Researcher: The target is a dinitrogenase iron-molybdenum cofactor biosynthesis protein from a Candidatus Lokiarchaeota archaeon: MRKIIAIPANGPDLSDTISEHFGHCNYYLGVQINEDQTFEKTFSIQNNGHTGCMEPVMNLINKSVTEVIVGGIGGRPYMGFIQLGIPLNQGIVGRTVRENVELFINGKLTPLKDASCGGDPTHTHN

The starting nanobody, numbered sequentially rather than by an antibody scheme, is: QVQLQESGGGLVQAGGSLRLTCALSERPSSFILLGWFRQPPGKEREFVASLITIGDSLHYTDSVKGRFTISRDNAENTLYLQMNSLKTEDTAVYYCAAYRLIRGSRSGREDYWGQGTQVTVSS

Predicted starting complex, target first:
């Protein structure tokens, strides 16, 4: 079965690094993985600063995304993907989209089991 | 076989209202997500509204919040989109969609789409 992997990224190309954030990335890239384990970019969605946490999730559903690789993800979009049955995989920040897809294909990325909130611990003061 | 059919589209003046109907061949509660998407002329299909059936969680794209309402009727096997205060930028082919998970599959799901219904909003 073909897999379509979504990856939040800092630029529109496979050579760009993955984003540390799902909601505040510059782009969402789509990569199709073929049966022979070759892959190619199939879409690039520029992030225009949407205010809703679920809009990016639904846009990826619209693109038939089957799994996601993230550098980090907030609790609400995390729960959205879990509820919709879309597996999440922990990507390696500092590496390119291409490198992360290769790691995914080779079974080297860990499934994400909890939201990785990049939130500031001091936000709970108020 | 799951089938979805949209109806209720048409020509309407800006400021007007339309109600889209999606007839489903199964109960809406048998799906994990029900949604409306649209394809404006010359553009890619985009998200409009969704209902995640667990907890009846509703989500809308920002441009339609306060104007559009998604709802369902399980007894009639129907999904609705009530569209009020229509604008010319709402002109598009509207599609209903339904998803459910393949039992025992980590990433498998069944995606069902309707054929679309045209909505044209004139100034």
């Amino acid at each position: 079965m073909r897999k379509i992997i979504a990856i939040p990224a800092n630029g529109p190309d496979l050579s760009d690094t993955i984003s540390e954030h799902f909601g505040h990335c510059n782009y969402y890239l789509g990569v199709q993985i073929n049966e022979d384990q070759t892959f190619e970019k199939t879409f690039s969605i520029q992030n225009n600063g949407h205010t809703g946490c679920m809009e990016p999730v639904m846009n990826l559903i619209n693109k038939s995304v089957t799994e996601v690789i993230v550098g980090g993800i907030g609790g609400r979009p995390y729960m959205g993907f879990i509820q919709l049955g879309i597996p999440l995989n922990q990507g390696i920040v500092g590496r390119t989209v291409r490198e992360n897809v290769e790691l995914f294909i080779n079974g080297k990325l860990t499934p994400l089991k909890d939201a990785s909130c990049g939130g500031d611990p001091t936000h709970t003061h108020n | 076989q799951v089938q979805l059919q949209e109806s209720g589209g048409g020509l309407v003046q800006a400021g007007g209202s339309l109600r889209l109907t999606c007839a489903l061949s199964e109960r809406p509660s048998s799906f994990i997500l029900l949604g409306w998407f649209r394809q404006p002329p010359g553009k890619e299909r985009e998200f409009v509204a969704s209902l995640i059936t667990i907890g009846d969680s509703l989500h809308y794209t920002d441009s339609v919040k306060g104007r559009f309402t998604i709802s369902r009727d399980n007894a009639e096997n129907t999904l609705y989109l009530q569209m009020n205060s229509l604008k010319t930028e709402d002109t598009a082919v509207y599609y209903c969609a339904a998803y459910r998970l393949i039992r025992g599959s980590r990433s498998g799901r069944e995606d069902y789409w309707g054929q679309g219904t045209q909505v044209t909003v004139s100034s």

Where does it sit?

Modeller: Every structure and outcome here is computed, without experimental confirmation. Binder I32, L33 and I52 rest against a hydrophobic patch formed by target M58 and L84. Framework R45 hydrogen-bonds to target N62, framework E44 pairs with target K63, and CDR3 reaches target V65, E67 and P87.

Researcher: Should L101R, in CDR3, be avoided?

Modeller: Not necessarily; it's predicted to be neutral. Leucine rests on target G85, while arginine also reaches Q83, L84 and the I82 backbone. Binder R106 loses its salt bridge, perhaps cancelling the gain. The starting sequence remains the working design.

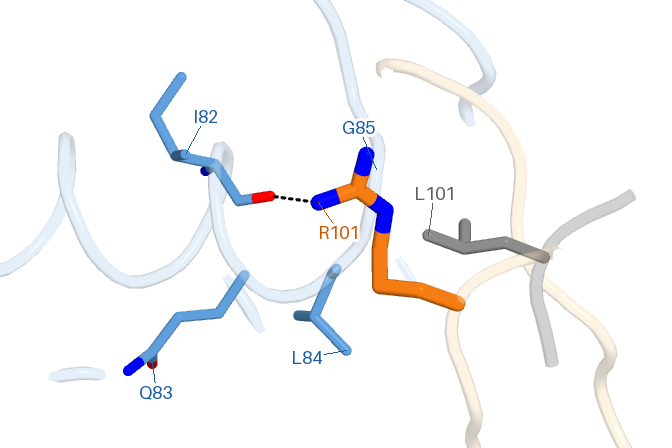
L101R beside target I82, Q83, L84 and G85, with the old side chain gray, the new one orange and target residues blue. Throughout, dashed lines are the polar contacts of just the one model drawn; the text follows the consensus of the predictions, so the two can differ.

Researcher: Does I52Y+R106L, in CDR2 and CDR3, strengthen binding?

Modeller: No, predicted binding stays about the same. Tyrosine keeps isoleucine's contacts with target M58 and L84, adding M54, Q83 and a hydrogen bond to the G80 backbone. Leucine gives up arginine's salt bridge to target E67. The effects may offset each other, and neither substitution is kept.

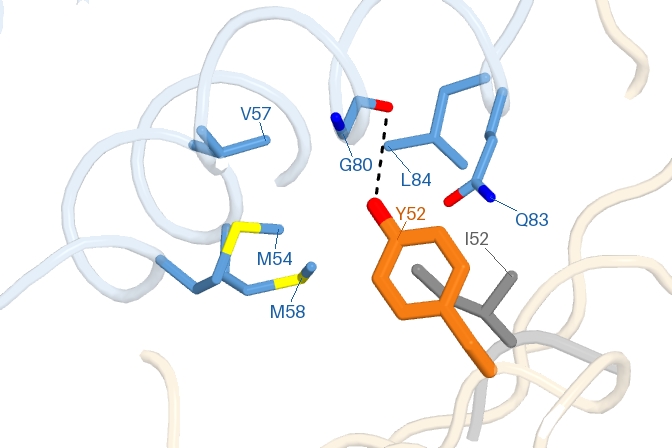
I52Y with target M54, M58, G80, Q83 and L84.

Researcher: Would D56G, in CDR2, leave the nanobody binding any differently?

Modeller: Essentially no differently, by prediction. Neither residue makes a lasting target contact, so the charge seems dispensable. D56 stays.

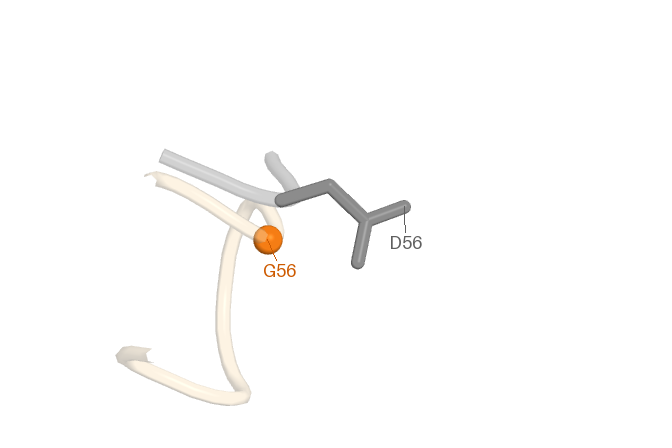
D56G, with no target residue near enough to draw.

Researcher: Is R109G, in CDR3, worth pursuing?

Modeller: No, it's predicted to bind far worse. Arginine hydrogen-bonds to the backbone of target V65 and may anchor the loop. With glycine, no reliable pose emerges, so that explanation is tentative.

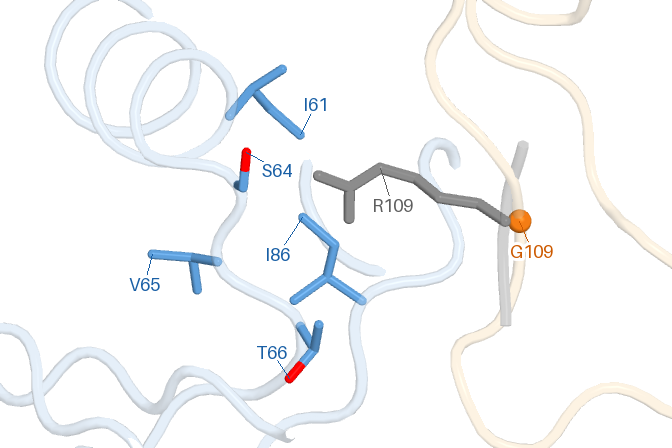
R109G laid onto the earlier pose, near target S64, V65 and T66.

Researcher: Does S107G, also in CDR3, disrupt association?

Modeller: No, modelled association improves, and G107 enters the working design. Serine lies against target E67 and P87, whereas glycine only grazes the surface and neighbouring binder R106 now packs against E67. Removing the side chain may give that arginine room to settle.

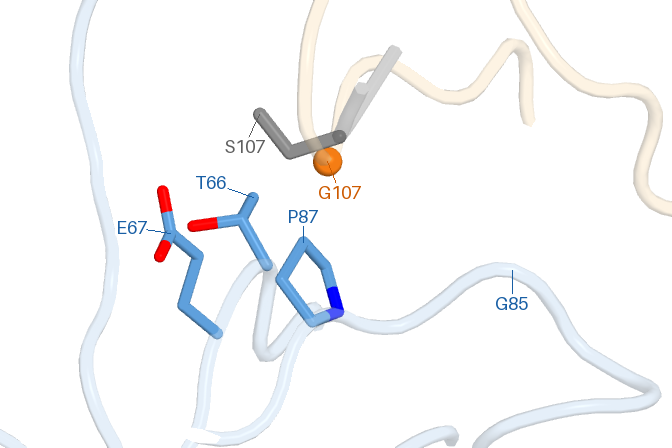
S107G with target T66, E67, G85 and P87.

Researcher: Tell me whether R106L alone affects binding.

Modeller: It seems to: predicted binding weakens. In the working design, arginine lies along target E67 and P87, forms a salt bridge with E67 and hydrogen-bonds to N89. Leucine can make neither polar interaction and only brushes target G85 and P87.

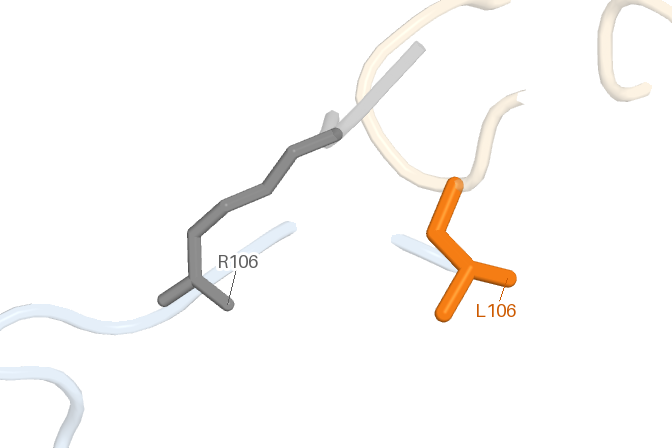
R106L, with the old binder laid onto the new pose and no target residue near enough to draw.

Researcher: Should L33I, in CDR1, be avoided?

Modeller: Yes, predicted binding drops. Both residues touch target M58 and L84, but the pose shifts: binder S50 and I52 leave M58, and R45 loses a hydrogen bond to target N62. Isoleucine branches closer to the backbone, which may fit this patch less well.

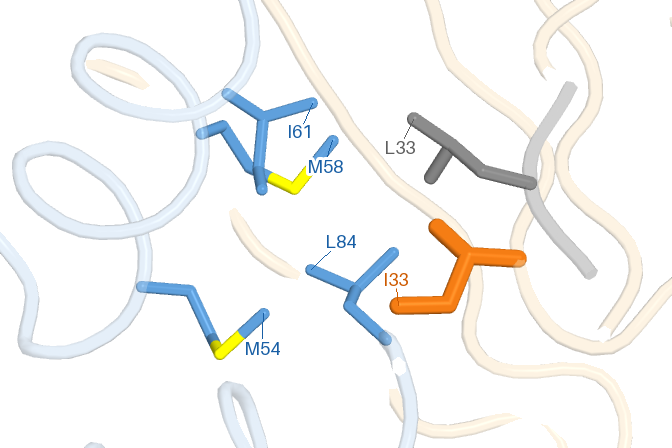
L33I with target M54, M58, I61 and L84.

Researcher: Does R106S strengthen binding?

Modeller: No, modelled binding gets weaker. Serine is polar but short and uncharged, and loses the bonds to target E67 and N89. New contacts from binder R109 and D111 to target S64 apparently don't compensate.

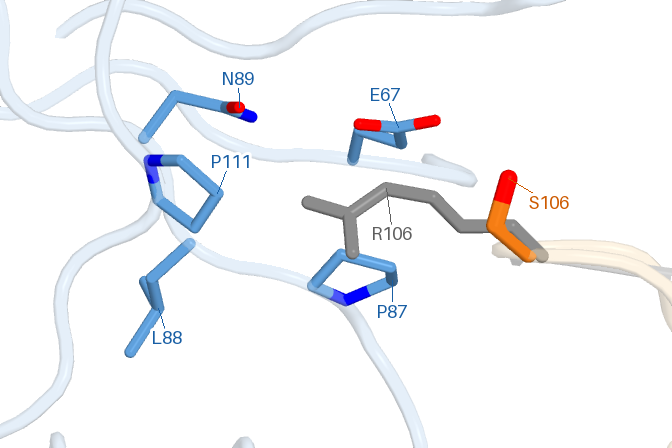
R106S with target E67, P87 and N89.

Researcher: Would I102N+R106K, both in CDR3, change the binding?

Modeller: Yes, it's expected to be weaker. I102 only skims target M1, and asparagine holds no contact. Lysine keeps the positive charge yet loses R106's contacts, suggesting that arginine's reach and branched, hydrogen-bonding tip matter. I102N could share the blame, though.

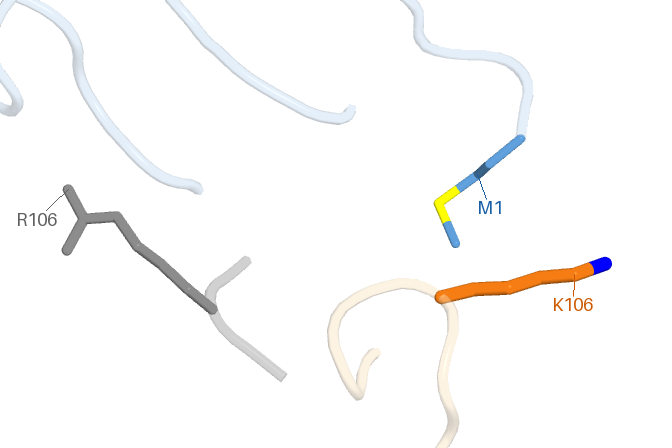
R106K near target M1, with the old binder laid onto the new pose.

Researcher: Is G107A worth pursuing?

Modeller: No, it's predicted to bind worse. Glycine lightly touches target T66, G85 and P87, and alanine only G85. Binder R106 stops packing against target E67, and binder I52 leaves the hydrophobic patch. Like serine, alanine may crowd the loop or restrict its backbone.

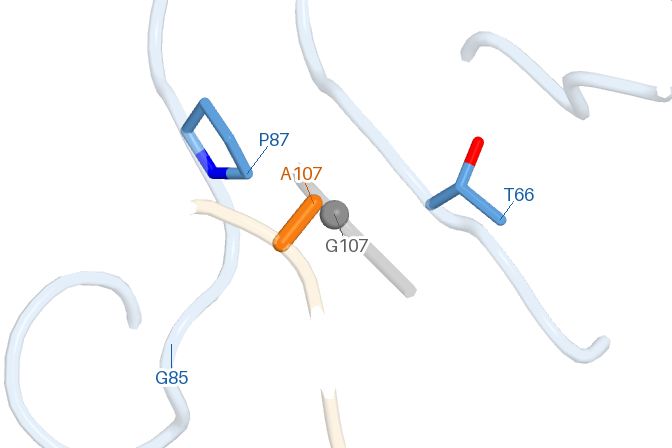
G107A with target T66, G85 and P87.

Researcher: Does R106G disrupt association?

Modeller: Yes, in the prediction it does. Glycine retains none of the contacts with target E67, P87 or N89, and flexibility seems no substitute for them. R106 stays.

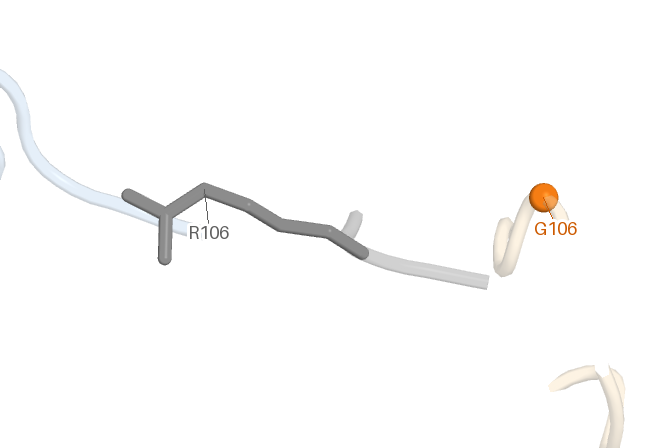
R106G, with the old binder laid onto the new pose and no target residue near enough to draw.

Researcher: Tell me whether R103P+D111E, both in CDR3, affects binding.

Modeller: It seems to: predicted binding improves, and both join the working design. Aspartate hardly reaches target S64, while glutamate, one carbon longer, packs against it and forms a hydrogen bond. Neither residue at 103 holds a target contact, though proline might stiffen the loop. This trial can't divide the credit.

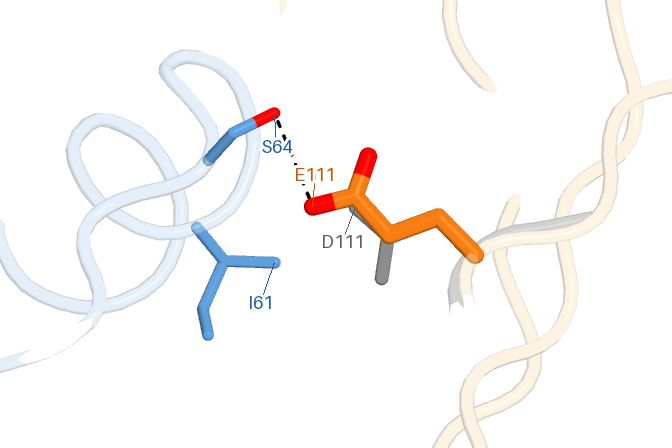
D111E with target I61 and S64.

Researcher: Should I52N+G108Y, in CDR2 and CDR3, be avoided?

Modeller: Yes, computed binding drops. Asparagine trades isoleucine's packing on target M58, Q83 and L84 for a hydrogen bond to Q83. Where glycine grazes target M1, tyrosine lies against M1, R2 and T66 and bonds to the M1 and R2 backbone. Binder R106 also loses its bond to target N89. Either the lost hydrophobic cover or the added bulk could be responsible.

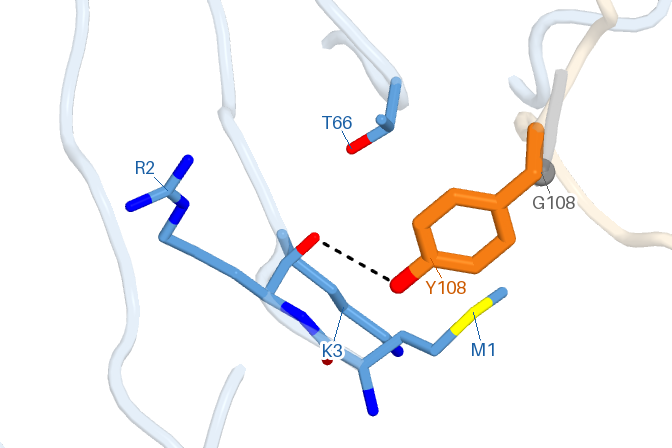
G108Y with target M1, R2 and T66.

Researcher: Does L101R strengthen binding in the current working design?

Modeller: No, predicted binding again stays about the same. Arginine keeps the contact with target G85 and adds hydrogen bonds to the I82 and Q83 backbone, which may merely replace bonds to water. L101 stays.

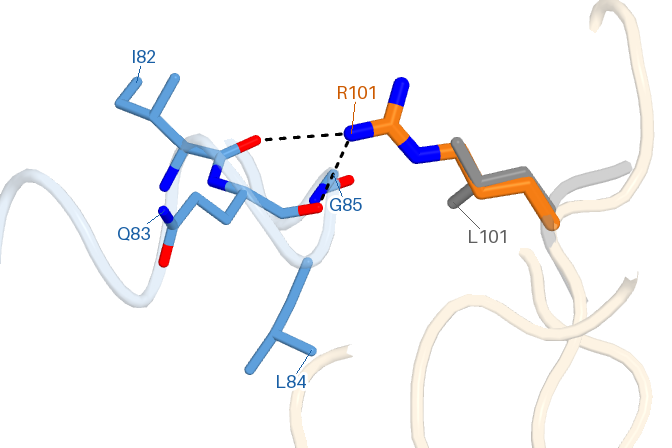
L101R with target I82, Q83, L84 and G85.

Researcher: Would L33F leave it binding any differently?

Modeller: Yes, more strongly by prediction, so F33 is carried forward. Leucine touches target M58 and L84, while phenylalanine spans I61 and L84. Binder Y99 also gains packing and a hydrogen bond with target L84. The ring plausibly fills this hydrophobic space better than leucine or isoleucine.

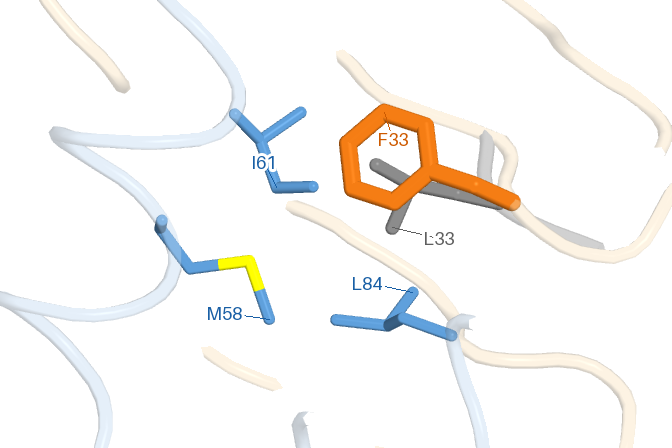
L33F with target M58, I61 and L84.

Researcher: Is I32G, in CDR1, worth pursuing?

Modeller: No, it's predicted to bind far worse. Isoleucine covers target L84, while glycine scarcely touches Q83. The pose shifts, separating binder F33, F37 and E44 from target I61, N62 and K63 respectively. I32 probably helps seat the whole nanobody, and it stays.

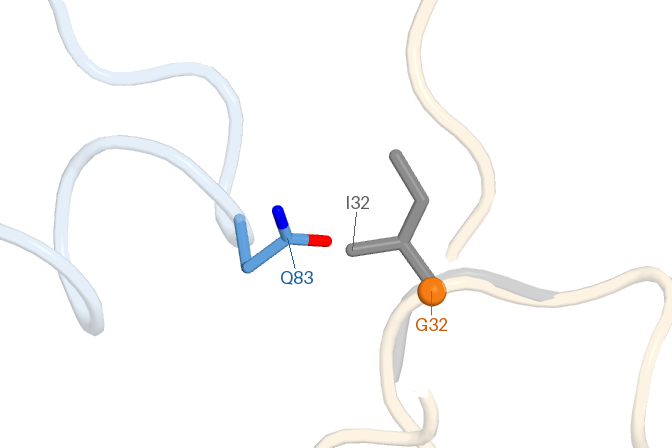
I32G near target Q83, with the old binder laid onto the new pose.

Researcher: Which design comes out best?

Modeller: The one with L33F+R103P+S107G+D111E, predicted to bind far better than the start, with a confidently modelled interface: QVQLQESGGGLVQAGGSLRLTCALSERPSSFIFLGWFRQPPGKEREFVASLITIGDSLHYTDSVKGRFTISRDNAENTLYLQMNSLKTEDTAVYYCAAYRLIPGSRGGREEYWGQGTQVTVSS

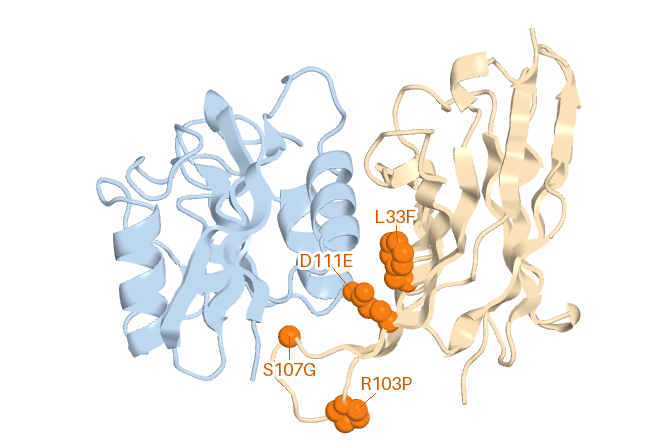
The final complex, with the target pale blue, the binder pale orange and the changed side chains as orange spheres.

Researcher: What does this target want from a binder?

Modeller: The predictions favor hydrophobic cover for target M58, I61 and L84, from binder I32, an aromatic F33, I52 and Y99. In CDR3, they favor arginine at 106 for target E67 and N89, glycine beside it at 107, and arginine at 109 for the target V65 backbone. E111, reaching target S64, is favored together with P103. Framework E44, R45 and T61 supply polar contacts to target K63, N62 and E55, although no trial tests them.

The predictions argue most strongly against glycine at binder 32 or 109, and also against isoleucine at 33, serine or alanine at 107, and replacing R106. Extra hydrogen bonds alone, as at 101, bring no predicted gain.